The target is a DUF1642 domain-containing protein.

Target sequence: MKRYKLKKDTLCAKAGTVFEERVDEFDGKILINEEFKYKIIVDCVDNFDDWLEEIPEHKRPRAEYGEKYHYINDCGDIVEDYKDEDDSDDYCYSIGNYGLTVKELEVKREYNIARQTLLDDAEGGKFIDYVDNWYVFKSIIDWAPGNSSTYMPGVIYFRTKNTAIKSLKEHKEQWEIVRKYETGEK

Starting minibinder sequence: GRKEFLRRQIARVQRIQAETKAFRDEILSGLDQSDPEGGKLHNDIAFLFILILTEIKYVEYVLEYALAQ

The two are predicted to dock like this:
Amino acid sequence: MKRYKLKKDTLCAKAGTVFEERVDEFDGKILINEEFKYKIIVDCVDNFDDWLEEIPEHKRPRAEYGEKYHYINDCGDIVEDYKDEDDSDDYCYSIGNYGLTVKELEVKREYNIARQTLLDDAEGGKFIDYVDNWYVFKSIIDWAPGNSSTYMPGVIYFRTKNTAIKSLKEHKEQWEIVRKYETGEK
Amino acid sequence: GRKEFLRRQIARVQRIQAETKAFRDEILSGLDQSDPEGGKLHNDIAFLFILILTEIKYVEYVLEYALAQ
Repeated sequence: MKRYKLKKDTLCAKAGTVFEERVDEFDGKILINEEFKYKIIVDCVDNFDDWLEEIPEHKRPRAEYGEKYHYINDCGDIVEDYKDEDDSDDYCYSIGNYGLTVKELEVKREYNIARQTLLDDAEGGKFIDYVDNWYVFKSIIDWAPGNSSTYMPGVIYFRTKNTAIKSLKEHKEQWEIVRKYETGEK
Repeated sequence: GRKEFLRRQIARVQRIQAETKAFRDEILSGLDQSDPEGGKLHNDIAFLFILILTEIKYVEYVLEYALAQ
């Protein structure tokens, strides 16, 4: 769904107001904003680019024809390839095993290894209703075990409290690798 | 008949759209965009004509829908 921001102040809306493009069966392409009472038909906007600037979609980059991309092979090595005319890179791209630089994949590989180590520490733990579900978190003071009866997506649930504590003692470095990656800290 | 009447009104609405654009352009050509006050007025009027032309286009679409029935 394309989005556009208004480039100029008007009587009806300030510059920076965001409109969503939708297709109406009768009106064609229209611009709407829930706080803006009027609908705008795109075809009625002469000099469209003077009024509206497209907001880029936030998409992962993908190599164009003839450009390099990288993936991690079944031996754990980072491999370079070139985008061809077919979509042979589709599965690597879709599962997130894909990058335009070697460095990007080195960071991803380090994260994957660390996270898998922590999953192994969990000894097959799964979230279960009506029991103590042990996990690990970082407070402003330090890392600590916690428990919850509420499912939180992406959390590693440990089989027991003791397995969570052991993971922190033995794999503090891996917990830091995971935290840095997930928070975007370098 | 009814189809003939609707076709005439669609043609008339299309002429009104063209005349409205010409009117907009005449007003805007008289405003000094290099002056901050004139530039603001220019933008305000130009945007209001976007809304006016949108509403006139709705009338055309309704007539076209009725013709297709």

All structures and binding changes here come from a computational model that evaluates predicted interfaces, not from measurements.

## Variant 1: E55K

Binder residue E55, on helix 2, has no steady contact with the target. What does reversing its charge with E55K do?

Predicted binding is reduced, so the parent sequence stays. The variant cannot be placed reliably on the target, which leaves the cause unclear.

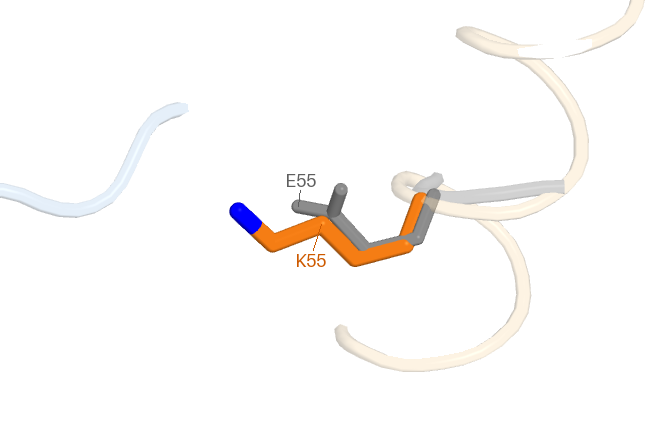
E55K, with the old side chain in gray and the new in orange; target residues, otherwise blue, are too distant to appear. Throughout, dashed lines are the polar contacts of just the one model drawn; only those that persist from model to model count as bonds in the text.

## Variant 2: R24L

On binder helix 1, R24 forms a salt bridge with target D46. How does R24L fare?

The predicted effect is negative, and R24 is kept. No trustworthy pose emerges, but leucine cannot pair with a carboxylate, so losing the salt bridge is the likely cost.

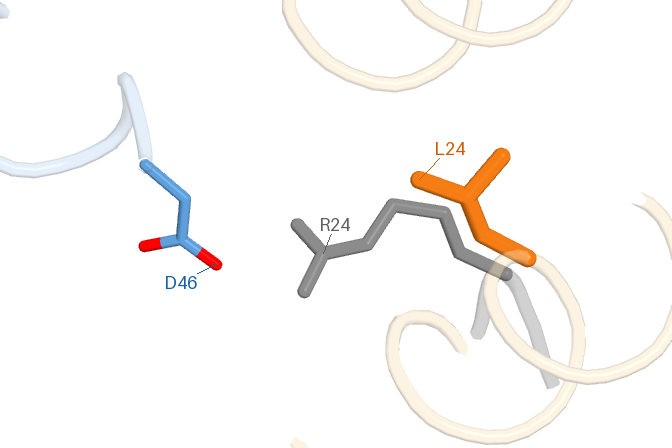
R24L beside target D46.

## Variant 3: Y65H

Near the end of binder helix 2, Y65 rests against target F26. What follows from Y65H?

Predicted binding is improved, and Y65H enters the parent sequence. Histidine still meets target F26, and its smaller ring may fit there more comfortably.

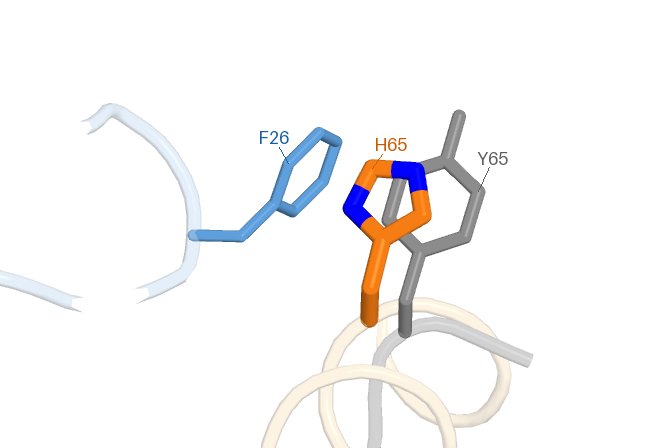
Y65H beside target F26.

## Variant 4: H65Q

The binder's H65 now lies against target F26. What happens when H65Q exchanges the ring for an amide?

This substitution reduces predicted binding, so H65 stays. Glutamine finds no lasting contact, suggesting that a flexible polar chain is a poor substitute for ring-to-ring packing.

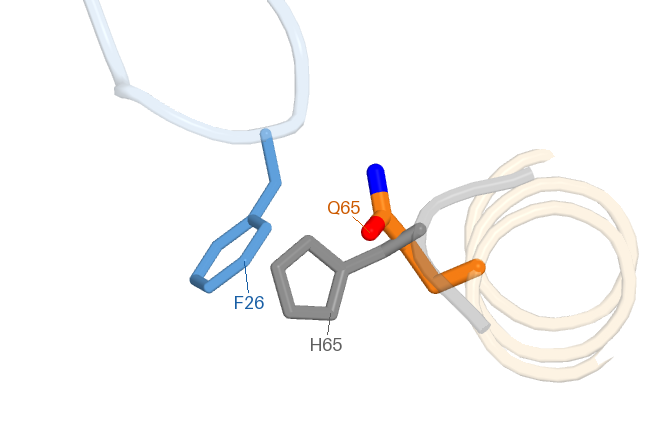
H65Q with target F26.

## Variant 5: L51M

Midway along binder helix 2, L51 touches target F36 and Y38. How does L51M compare?

Its predicted effect is negative, and leucine remains. Methionine keeps both partners and also reaches target C12, but its flexibility may cost more than the extra reach provides.

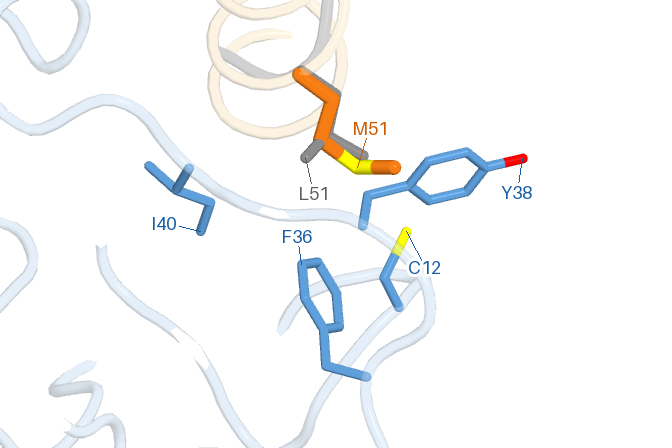
L51M among target C12, F36, Y38 and I40.

## Variant 6: E55K

With H65 in the parent sequence, binder E55 still lacks a steady target partner. What does E55K do here?

Predicted binding is again reduced, and E55 is retained. Lysine gains no partner either, so contacts do not explain the result; altered charge balance within the binder is one possibility.

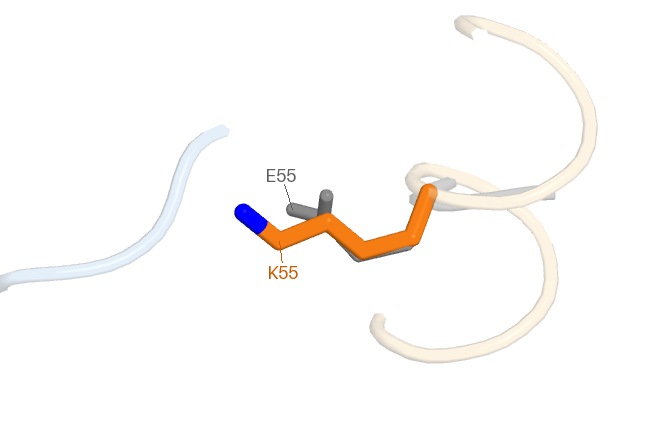
E55K, with no target residue near enough to show.

## Variant 7: H65D

H65D puts a negative charge where the binder's histidine meets target F26. What is the result?

The predicted effect is negative, leaving H65 in place. Aspartate still touches target F26, but a carboxylate probably suits that nonpolar surface less than a compact ring does.

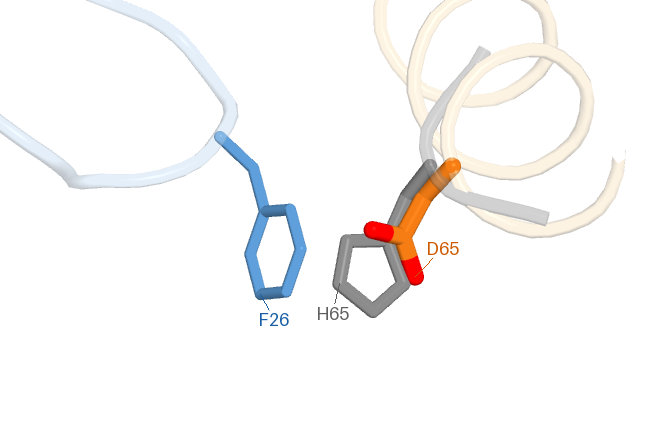
H65D next to target F26.

## Variant 8: L51A/L53V

On binder helix 2, L51 contacts target F36 and Y38, while L53 contacts target C44. What comes of shortening both with L51A/L53V?

Predicted binding is greatly reduced, and both leucines stay. The model finds no dependable arrangement for the complex. Lost hydrophobic packing is a plausible cause, though this variant cannot separate the substitutions.

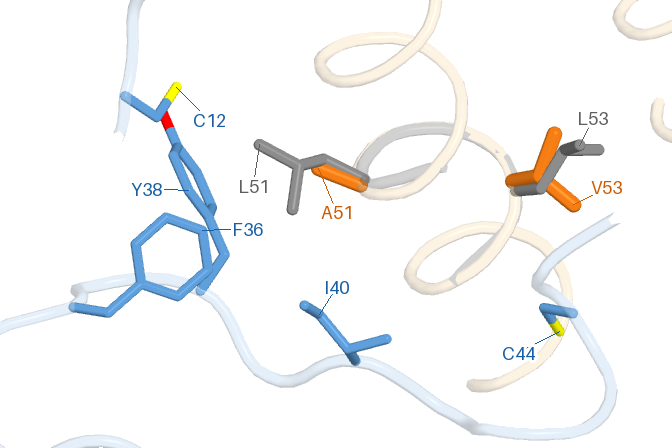
L51A/L53V with target C12, F36, Y38, I40 and C44.

## Variant 9: G38E/T54S

On binder helix 2, G38 has no steady target contact, while T54 sits against target I40 and I41 and hydrogen-bonds to the I41 backbone. How does G38E/T54S perform?

The predicted effect is positive, and both substitutions are carried forward. Binder S54 preserves the packing and hydrogen bond, and E38 gains no partner. Elsewhere, binder Y58 picks up target I41, and binder Y58 and Y61 both lose target D27. Serine may let the helix settle differently, or replacing glycine may stabilize it; neither substitution can be credited alone.

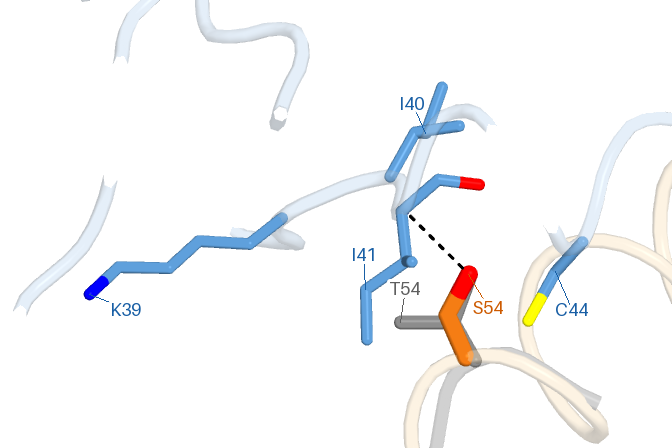
T54S with target K39, I40, I41 and C44.

## Variant 10: F47I/E55D

F47, on binder helix 2, nestles among target T10, C12, F36, I40 and W51, whereas binder E55 has no regular partner. What does F47I/E55D do?

It sharply reduces predicted binding, and neither substitution is kept. Isoleucine retains target T10, C12 and W51 but loses F36 and I40, while binder D55 makes no steady contact. An underfilled pocket is the likely problem, although E55D may contribute.

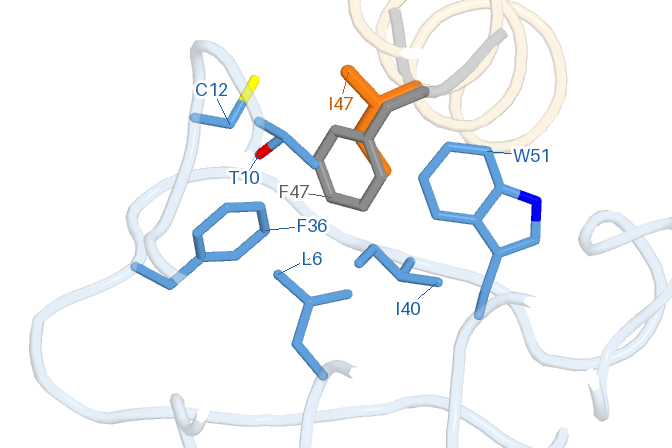
F47I among target L6, T10, C12, F36, I40 and W51.

## Variant 11: L53V

Binder L53 leans on target C44. What happens with L53V alone?

Predicted binding is reduced, so L53 remains. Valine still touches target C44, but being shorter and less suited to helices, it may pack less well. The drop is smaller than with L51A/L53V, suggesting that L51A added to that loss, though the parent sequences differ.

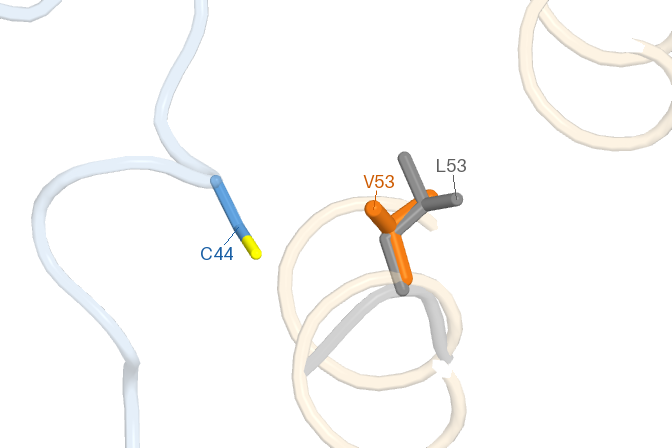
L53V beside target C44.

## Variant 12: H42Y

H42, on binder helix 2, makes no consistent contact with the target. Does H42Y change anything?

Predicted binding is essentially unchanged, and the parent sequence keeps H42. Tyrosine likewise finds no partner, which may explain the tolerance. Binder Y58 loses contact with target K39 and I41 at no evident cost.

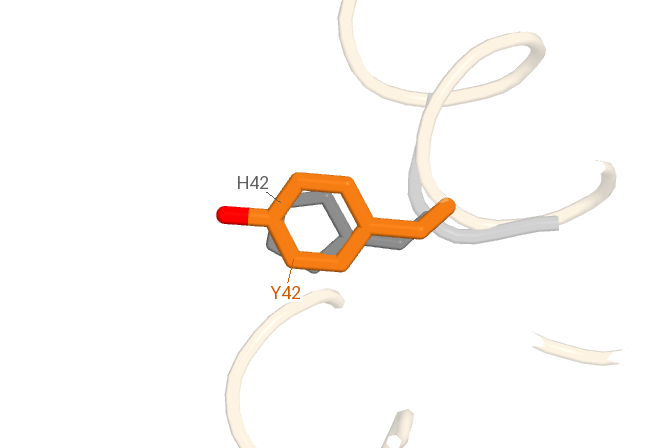
H42Y, with no target residue close enough to draw.

## Variant 13: F47Y

Binder F47 occupies the pocket formed by target T10, C12, F36, I40 and W51. What is the effect of adding a hydroxyl with F47Y?

The predicted effect is strongly negative, and F47 stays. The variant's pose is uncertain, but this largely nonpolar pocket may lack room or a hydrogen-bond partner for the hydroxyl.

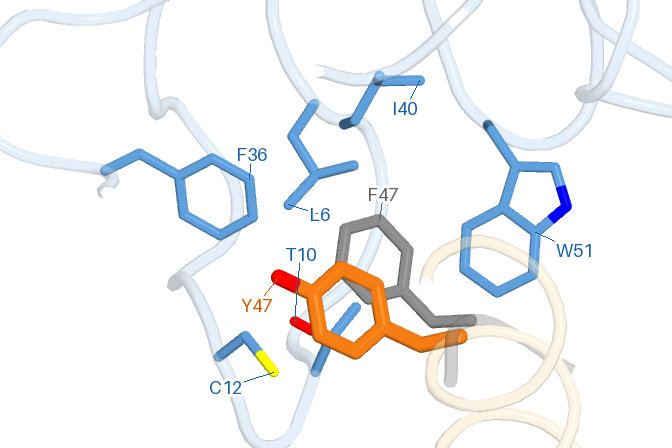
F47Y laid onto the earlier design's pose, with target L6, T10, C12, F36, I40 and W51.

## Variant 14: Y61W

Y61, on binder helix 2, touches target F26 and I41. How does the larger ring of Y61W fare?

Predicted binding is improved, and Y61W joins the parent sequence. Tryptophan keeps both contacts and adds target D24, G28 and I30. Its broad indole probably covers this patch more fully.

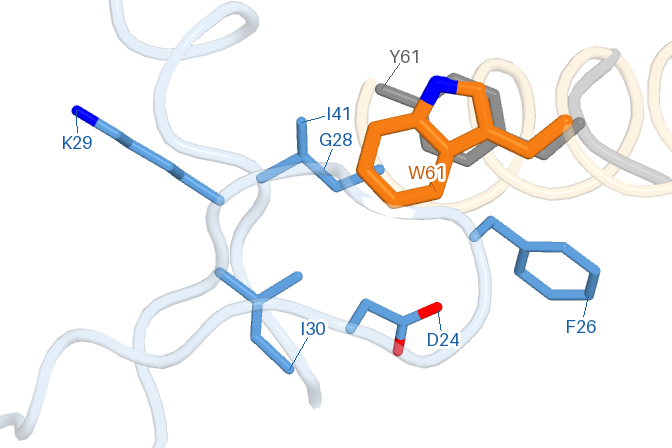
Y61W with target D24, F26, G28, K29, I30 and I41.

## Variant 15: F47Y

With W61 in the binder, its F47 still contacts target T10, C12, F36, I40 and W51. What does F47Y do in this setting?

Once more, predicted binding is greatly reduced, and F47 is retained. Tyrosine holds only target T10 and W51, while binder I50 gains target I40 and binder L51 loses target F36. The hydroxyl appears to keep the ring from seating fully, disturbing its neighbors too.

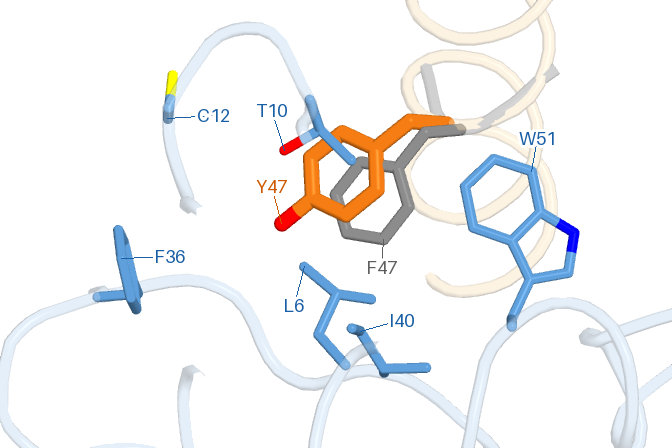
F47Y among target L6, T10, C12, F36, I40 and W51.

## What this target wants

The best design is variant 14, which carries G38E/T54S/Y61W/Y65H. Its predicted binding is greatly improved over the start, and its interface is modelled with confidence.

Final sequence: GRKEFLRRQIARVQRIQAETKAFRDEILSGLDQSDPEEGKLHNDIAFLFILILSEIKYVEWVLEHALAQ

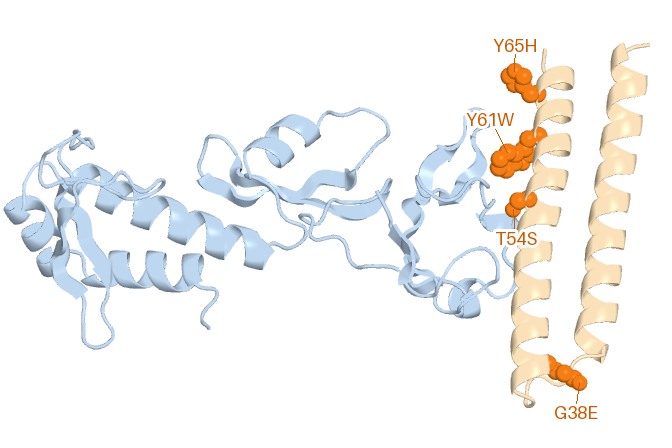
The final complex, with the target in pale blue, the binder in pale orange and the side chains of G38E/T54S/Y61W/Y65H as orange spheres.

The predictions favor a largely hydrophobic face on binder helix 2, built around phenylalanine at 47 in the pocket lined by target F36, I40 and W51. Leucine is preferred at 51, against target F36, Y38 and I40, and at 53, against target C44. Further along, they favor a broad tryptophan at 61 and a compact histidine at 65, both meeting target F26.

Polar contacts complete the interface. Arginine is favored at binder position 24, opposite target D46. A small hydroxyl side chain at binder position 54 bonds to the target I41 backbone, with serine tested only alongside G38E. Binder D44 and Y58 hydrogen-bond to the target's L11 backbone and D24, respectively, and binder A46, I50, K57 and V62 add packing, but preferences at these positions are untested.

The predictions argue against tyrosine at binder position 47 and probably isoleucine too, methionine and probably alanine at 51, valine at 53, leucine at 24, and glutamine or aspartate at 65. They also favor glutamate over lysine at 55, even though neither steadily touches the target.